# Mutating a nanobody against the DENN domain-containing protein 4B MABP domain

The target is the MABP domain of mouse DENN domain-containing protein 4B.

Target sequence: AEPITDVAVIARALGEEVPQGYTCIQTSAGGHPLELSAGLLGGTQPVICYRRGRDKPPLVELGVLYEGKERPKLGFQVLDTTPYSHSANLAPPGPGHPRTYLMYRRAAEGAGLHALGITDLCLVLPSKGEGTPHTYCRLPRNLNPGMWGPAVYLCYKVGL

Starting nanobody, numbered sequentially along the chain: EVQLLESGGGEVQPGGSLRLSCAASGFTFSDYYMSWYRQAPGKQREWVSYIDTRGTTWYAESVKGRFTISRDNAKNTLYLQMSSLRAEDTAVYYCAKIDFDDDGNADPDKYAVWGQGTLVTVKP

Predicted complex (target, then binder):
């Protein structure tokens, strides 16, 4: 399969549309509906989207940044805004938990077609009994920190 | 070593004002969320206010509109401006450096670093 070359977050509560060429993650790995920050006052209902292609180097690493816990590692880009220039914060607003962003690192220019890259993404809901799918790795940080809603974790698959 | 030193407490009449300060050292102050908590005699410690790394502020309902948290990152100092003080505001006030775990929880018993506190007494 083509590698993932881009990720984005859109704010569904603000009416943002899926960017052209992107696929949005609307269900968990187990087929349950996903709405981050659903039902929260001031929540944006962020949705993670991605694009596959061979027109640029693939993503090779993903992370979850908790603002106020550490700085991003060198070489990472923080996805702090949507394509429509709104906040890409995944966490609900409120005290007691950090602003939460995706971050990524891209392969160096000139990597060959056989370079390892991220080839798939999914989200899992442990509250629904979902574990990490076979052949995937789970990022350890909850995308939905705070007291509202279920914990959500991002999983990724690496391939050639 | 992370150190936090609160000051500015004292006795005040009802309706009065005080400004608390918290001098921070041993860490990059501007990178962390900071908080005020208080503990009245015979009660559990309770949250008063947070300020994040961008200056956004949050308040407990009991102090909203009367207290103002702020920070001066150039001086590594956290402030709490208290006004319209009431007897129920009598407490030891603590400054806290907030640390988050991998689930995004701030656990004051495990991850926050506390100062020694400064006593505020509002006279009857």
């Amino acid at each position: 399969a083509e590698p993932i070359t881009d990720v984005a977050v859109i704010a569904r509560a603000l009416g943002e549309e899926v960017p052209q060429g992107y696929t949005c993650i609307q269900t968990s790995a187990g087929g349950h509906p996903l709405e981050l920050s659903a039902g929260l006052l001031g929540g944006t209902q962020p949705v993670i989207c991605y694009r596959r292609g061979r027109d640029k180097p693939p993503l090779v690493e993903l992370g979850v940044l908790y603002e106020g816990k550490e700085r991003p590692k060198l070489g990472f880009q923080v996805l702090d805004t949507t394509p429509y220039s709104h906040s890409a914060n995944l966490a609900p607003p409120g005290p007691g938990h950090p602003r939460t962003y995706l971050m990524y690192r891209r392969a160096a220019e000139g990597a060959g077609l056989h370079a390892l890259g991220i080839t798939d993404l999914c989200l899992v809901l442990p509250s629904k009994g979902e574990g990490t799918p076979h052949t995937y790795c789970r990022l350890p940080r909850n995308l939905n920190p705070g007291m509202w809603g279920p914990a959500v974790y991002l999983c990724y698959k690496v391939g050639l | 070593e992370v150190q936090l030193l609160e000051s500015g407490g004292g006795e005040v009449q009802p309706g009065g004002s005080l400004r608390l300060s918290c001098a921070a050292s041993g860490f990059t102050f501007s990178d962390y969320y900071m908080s005020w908590y208080r503990q009245a005699p015979g009660k559990q410690r309770e949250w008063v206010s947070y300020i994040d790394t961008r200056g956004t502020t949050w308040y407990a309902e009991s102090v909203k509109g009367r207290f103002t948290i702020s920070r001066d990152n150039a001086k590594n100092t956290l402030y709490l401006q208290m006004s319209s003080l009431r007897a129920e505001d009598t407490a030891v006030y603590y400054c806290a450096k907030i640390d988050f775990d991998d689930d995004g929880n701030a656990d004051p018993d495990k991850y926050a670093v506390w100062g020694q506190g400064t006593l505020v007494t509002v006279k009857p």

All structures and binding effects described here are computed predictions rather than measurements.

## Y50M, F100Q and D103T

The Y50M, F100Q and D103T variant shows greatly reduced predicted binding. In the parent sequence, CDR2 residue Y50 rests against target P95 and G96. In CDR3, F100 lies against target H97 and P98, and D103 hydrogen-bonds to target Y153. The variant cannot be placed reliably on the target, and the loss cannot be assigned to any one mutation. All three are discarded.

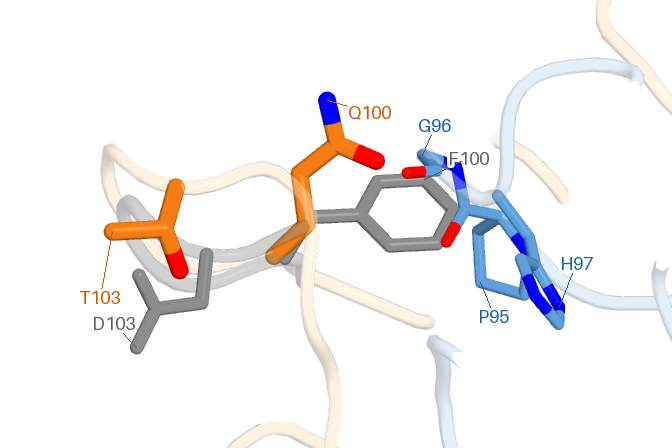
F100Q and D103T near target P95, G96 and H97, with the parent overlaid on the variant's pose, old side chains gray, new ones orange and target residues blue. Each close-up shows one of several predicted models, with close polar atoms joined by dashes; a bond that most other predictions lack is treated as absent in the text.

## F100E

Once F100E is introduced, the modelled interaction weakens sharply. The parent's F100 hydrogen-bonds to target K69 through its backbone and packs against target H97 and P98. Glutamate has the same backbone, yet no dependable binding mode emerges, suggesting that a carboxylate cannot replace the ring's nonpolar surface. F100 stays.

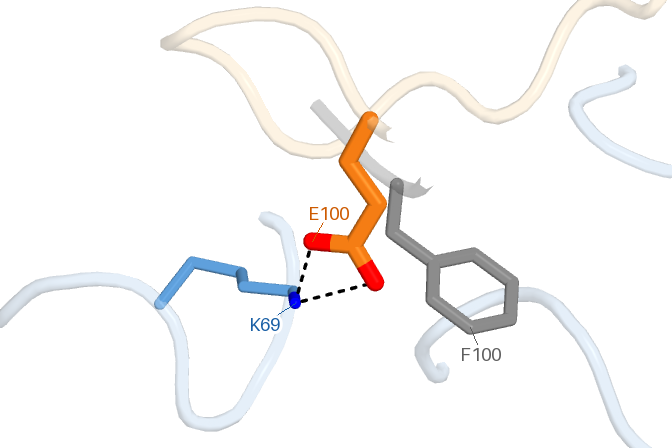
F100E near target K69, with the parent overlaid on the variant's pose.

## D102E

For D102E, the predicted call is no real difference. Binder D102 forms a salt bridge with target R141 and uses its backbone to bond with target Y66 and N142. The longer glutamate pairs with both target K69 and R141, but those backbone bonds disappear, as does the bond from binder D103 to target Y153. Gains and losses appear to cancel, and D102 is retained.

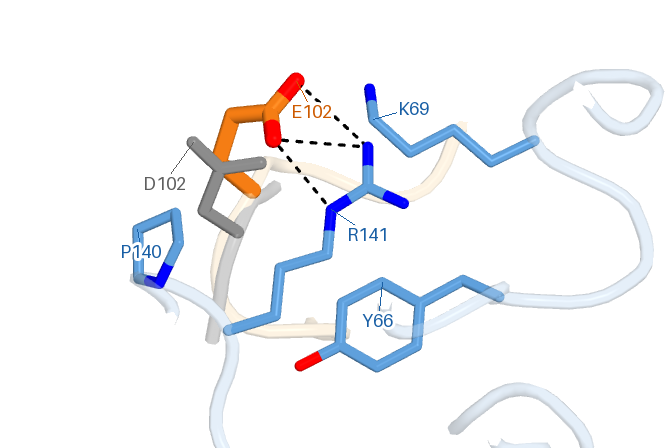
D102E with target Y66, K69, P140 and R141.

## Y33D

The Y33D variant shows slightly improved predicted binding. In CDR1, Y33 contacts target E67, G68 and P98 and hydrogen-bonds to the backbone of target R99, whereas aspartate makes no lasting contact.

Elsewhere, binder F100 gains packing against target G68 and K69, and binder Y50 bonds to the backbone of target G96, although binder D102 loses some contacts. Removing a bulky ring may let its neighbours settle closer. Y33D enters the parent sequence.

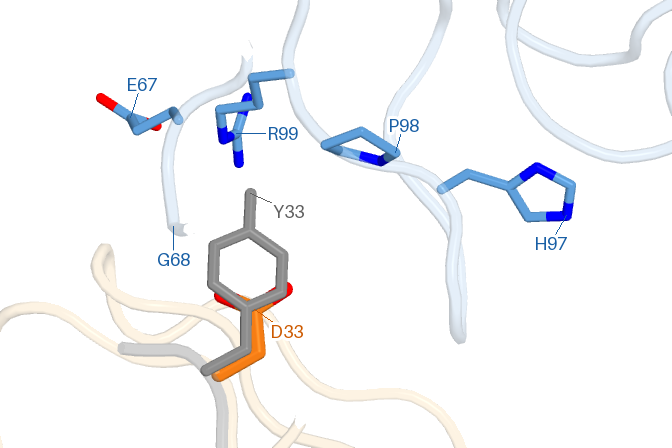
Y33D with target E67, G68, H97, P98 and R99.

## Y32Q

With Y32Q in place, the predicted interaction becomes much weaker. Binder Y32 only grazes target G68, so its contacts do not explain why the variant lacks a well-defined pose. The tyrosine may support the shape of CDR1, and it is kept.

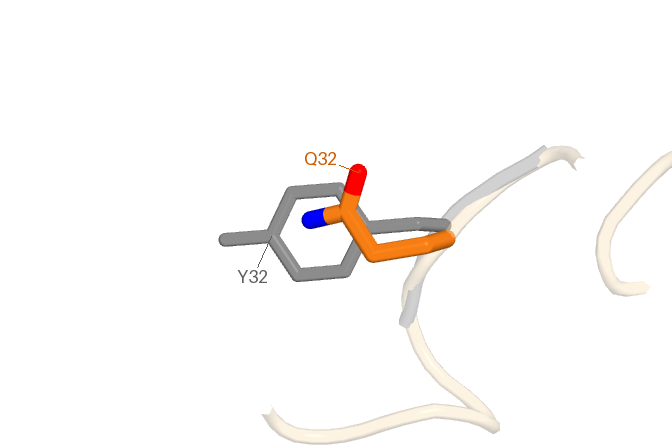
Y32Q, with the parent overlaid on the variant's pose and no target residue close enough to draw.

## T28E, F100T and D101E

For T28E, F100T and D101E together, the computed call is far worse. Binder T28 has no persistent target partner, and D101 only brushes target Y66 and K69. F100, however, nestles among target G68, K69, G96, H97 and P98. Losing that ring is a plausible reason the variant finds no reliable placement, although the mutations are not tested separately. None is adopted.

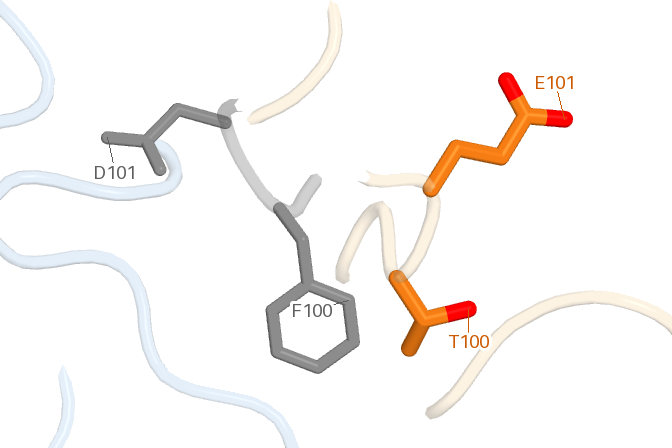
F100T and D101E, with the parent overlaid on the variant's pose and no target residue within drawing range.

## D101N

The D101N variant shows essentially unchanged predicted binding. Like aspartate, asparagine only skims target Y66 and K69, so the charge here seems to contribute little. Binder A106 gains contact with target G96, while binder T56 and D103 lose hydrogen bonds to target R99 and Y66, respectively. The parent sequence keeps D101.

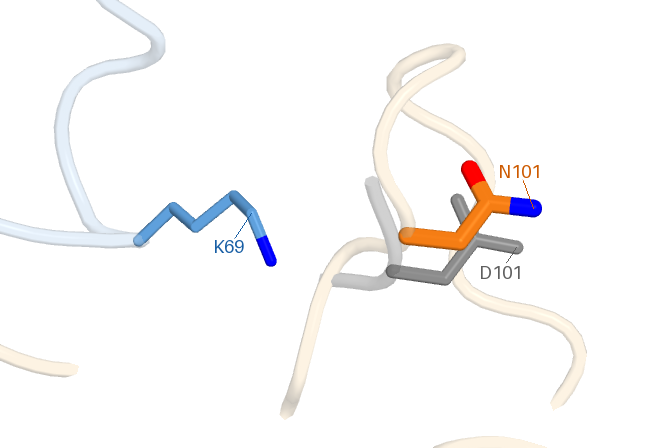
D101N beside target K69.

## Y32S, T56D and F100Y

Once Y32S, T56D and F100Y are introduced, the modelled interaction weakens. Binder S32 remains marginal to the interface, D56 replaces a hydrogen bond to target R99 with a salt bridge, and Y100 keeps part of the phenylalanine's packing. Target K69 switches its salt bridge from binder D102 to binder D99, and binder Y50 loses hold of target G96.

New salt bridges thus do not guarantee a gain. Y32Q makes the loss of Y32 a suspect, but the cause is not isolated. The set is dropped.

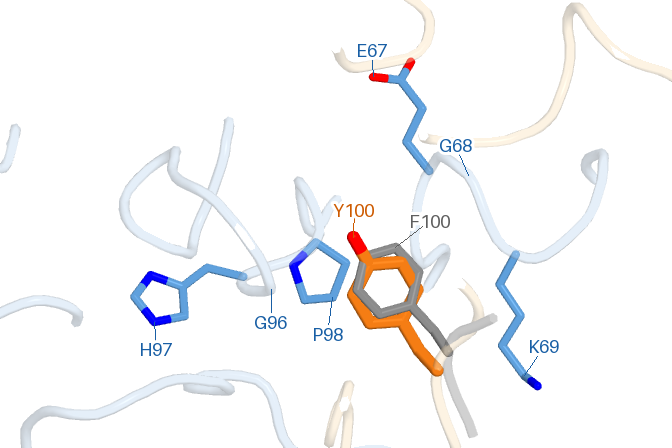
F100Y with target E67, G68, K69, G96, H97 and P98.

## W58Y, F100Y and A106G

For W58Y, F100Y and A106G, the predicted call is better. Binder Y58 covers target P93, G94 and P95 as tryptophan does, and Y100 preserves most of the phenylalanine's contacts. Where A106 scarcely reaches target G96, glycine forms a backbone-to-backbone hydrogen bond, perhaps because losing the methyl group allows a closer approach.

Target R99 also gains a salt bridge with binder D33, packing with D52 and a hydrogen bond with T53, and it no longer sits near the like-charged binder R54. Binder Y50 loses its contacts with target G96. No single mutation can take the credit, and all three join the parent sequence.

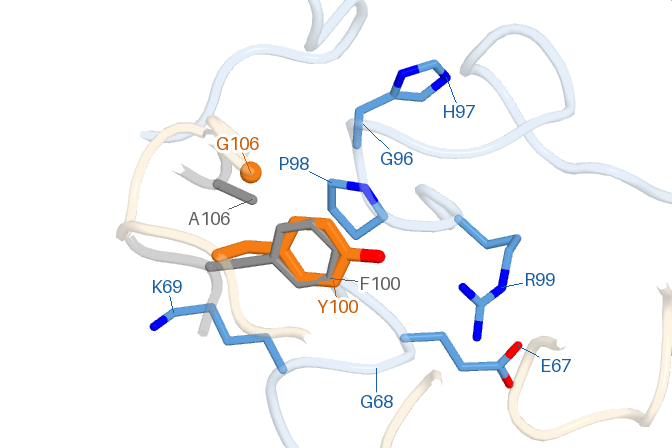
F100Y and A106G with target E67 to K69 and G96 to R99.

## D102E in the updated parent sequence

This D102E variant again shows about the same predicted binding. Both acids form salt bridges with target K69 and R141, although glutamate gives up a backbone hydrogen bond to R141. Charge seems to matter more here than length. D102 remains.

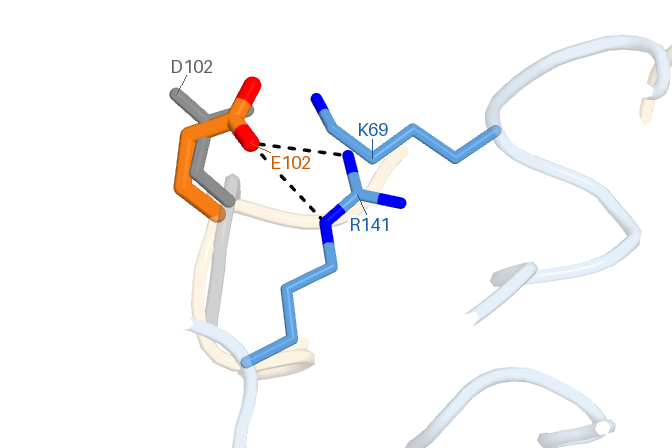
D102E with target K69 and R141.

## Y111G

After Y111G is introduced, the computed interaction weakens greatly. Neither residue at this CDR3 position holds a target contact. Even so, target R99 loses its recently gained contacts with binder D33, D52 and T53, and binder R54 again brings a positive charge close to it. The effect is probably indirect, with Y111 bracing a loop shape that flexible glycine cannot maintain. The mutation is rejected.

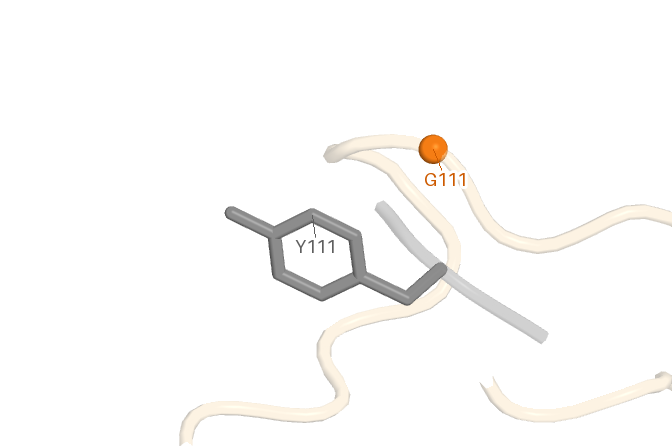
Y111G, with no target residue near enough to show.

## Y100F

For Y100F, the modelled call is slightly better. Both residues lie against target G68, K69, H97 and P98 and bond to K69 through their backbone, so the contacts do not explain the gain. The hydroxyl appears unnecessary, which suggests that the earlier improvement comes from W58Y, A106G or both. F100 returns to the parent sequence.

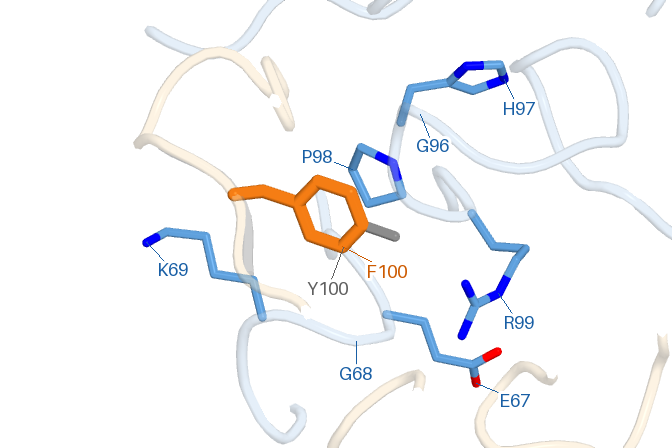
Y100F with target E67 to K69 and G96 to R99.

## D103W, G104I and G106T

The D103W, G104I and G106T variant shows far weaker predicted binding. Binder D103 hydrogen-bonds with target Y66, N142 and Y153. G104 lightly touches target Y66 and nearby loops, and G106 grazes target G96. With the larger residues, no trustworthy pose is found. Lost hydrogen bonds, crowding and restricted backbone flexibility could all contribute. None of the mutations is kept.

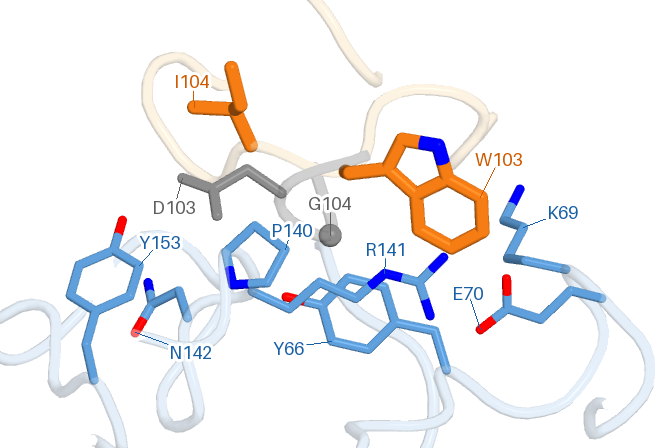
D103W and G104I with target Y66, K69, E70, P140, R141, N142 and Y153.

## D102W

Once D102W is introduced, the predicted interaction weakens severely. In this parent sequence, D102 pairs with target K69 and bonds through its backbone to target R141. Tryptophan leaves the binding mode unresolved, probably because a bulky, neutral ring suits this basic patch poorly. The aspartate stays.

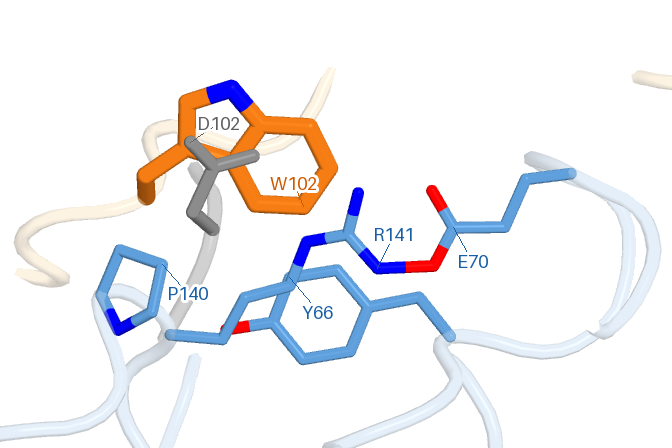
D102W near target Y66, E70, P140 and R141, with the parent overlaid on the variant's pose.

## G106Q

For G106Q, the computed call is far worse. Glutamine presses against target G96, which glycine only brushes in this parent sequence. Meanwhile, binder D33, D52 and T53 lose contacts with target R99, and binder R54 moves close to that arginine. A side chain here may shift the binder enough to disturb distant pairings. G106 is retained.

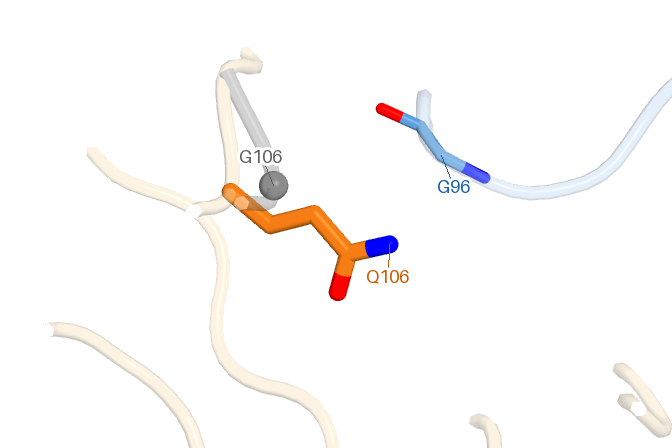
G106Q beside target G96.

## G106E

The G106E variant shows greatly reduced predicted binding. Glutamate also adds packing against target G96, with the same losses and charge crowding around target R99. Because neutral and acidic side chains behave alike, size is the likelier cause. The parent sequence is unchanged.

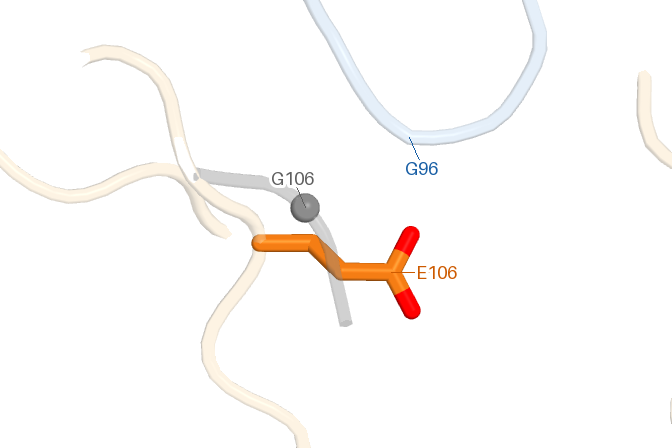
G106E beside target G96.

## The resulting design

The best design carries Y33D, W58Y and A106G. It is predicted to bind far better than the starting nanobody, with a confidently modelled interface.

Final sequence: EVQLLESGGGEVQPGGSLRLSCAASGFTFSDYDMSWYRQAPGKQREWVSYIDTRGTTYYAESVKGRFTISRDNAKNTLYLQMSSLRAEDTAVYYCAKIDFDDDGNGDPDKYAVWGQGTLVTVKP

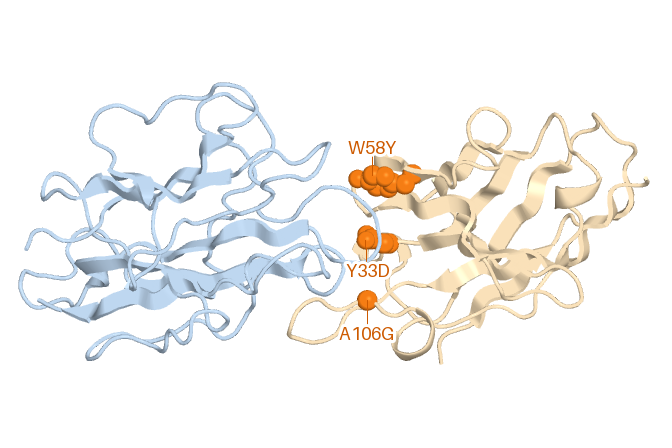
The whole final complex, with the target pale blue, the binder pale orange and the changes Y33D, W58Y and A106G as orange spheres.

## What this target wants from a binder

The predictions favor aromatic side chains against the target's glycine- and proline-rich loop. Binder W47, Y50 and Y58 gather around target P95. Binder position 100 spans target G68, K69, H97 and P98, with phenylalanine slightly preferred to tyrosine.

They also favor acids facing the target's basic residues. Binder D31 pairs with target R71, binder D33 and D52 with target R99, and either acid at binder position 102 with target K69, near R141. Binder R54 supplies the opposite charge to target E67 and D80. Hydrogen bonds link binder T53 to target R99, and binder D103 to target Y66, N142 and Y153.

Finally, the predictions favor glycine at binder position 106 and keeping Y32 and Y111, despite their minimal target contact. They argue against polar, nonaromatic replacements for F100, tryptophan at 102, long side chains at 106, and changes that pull target R99 away from its acidic partners and toward binder R54.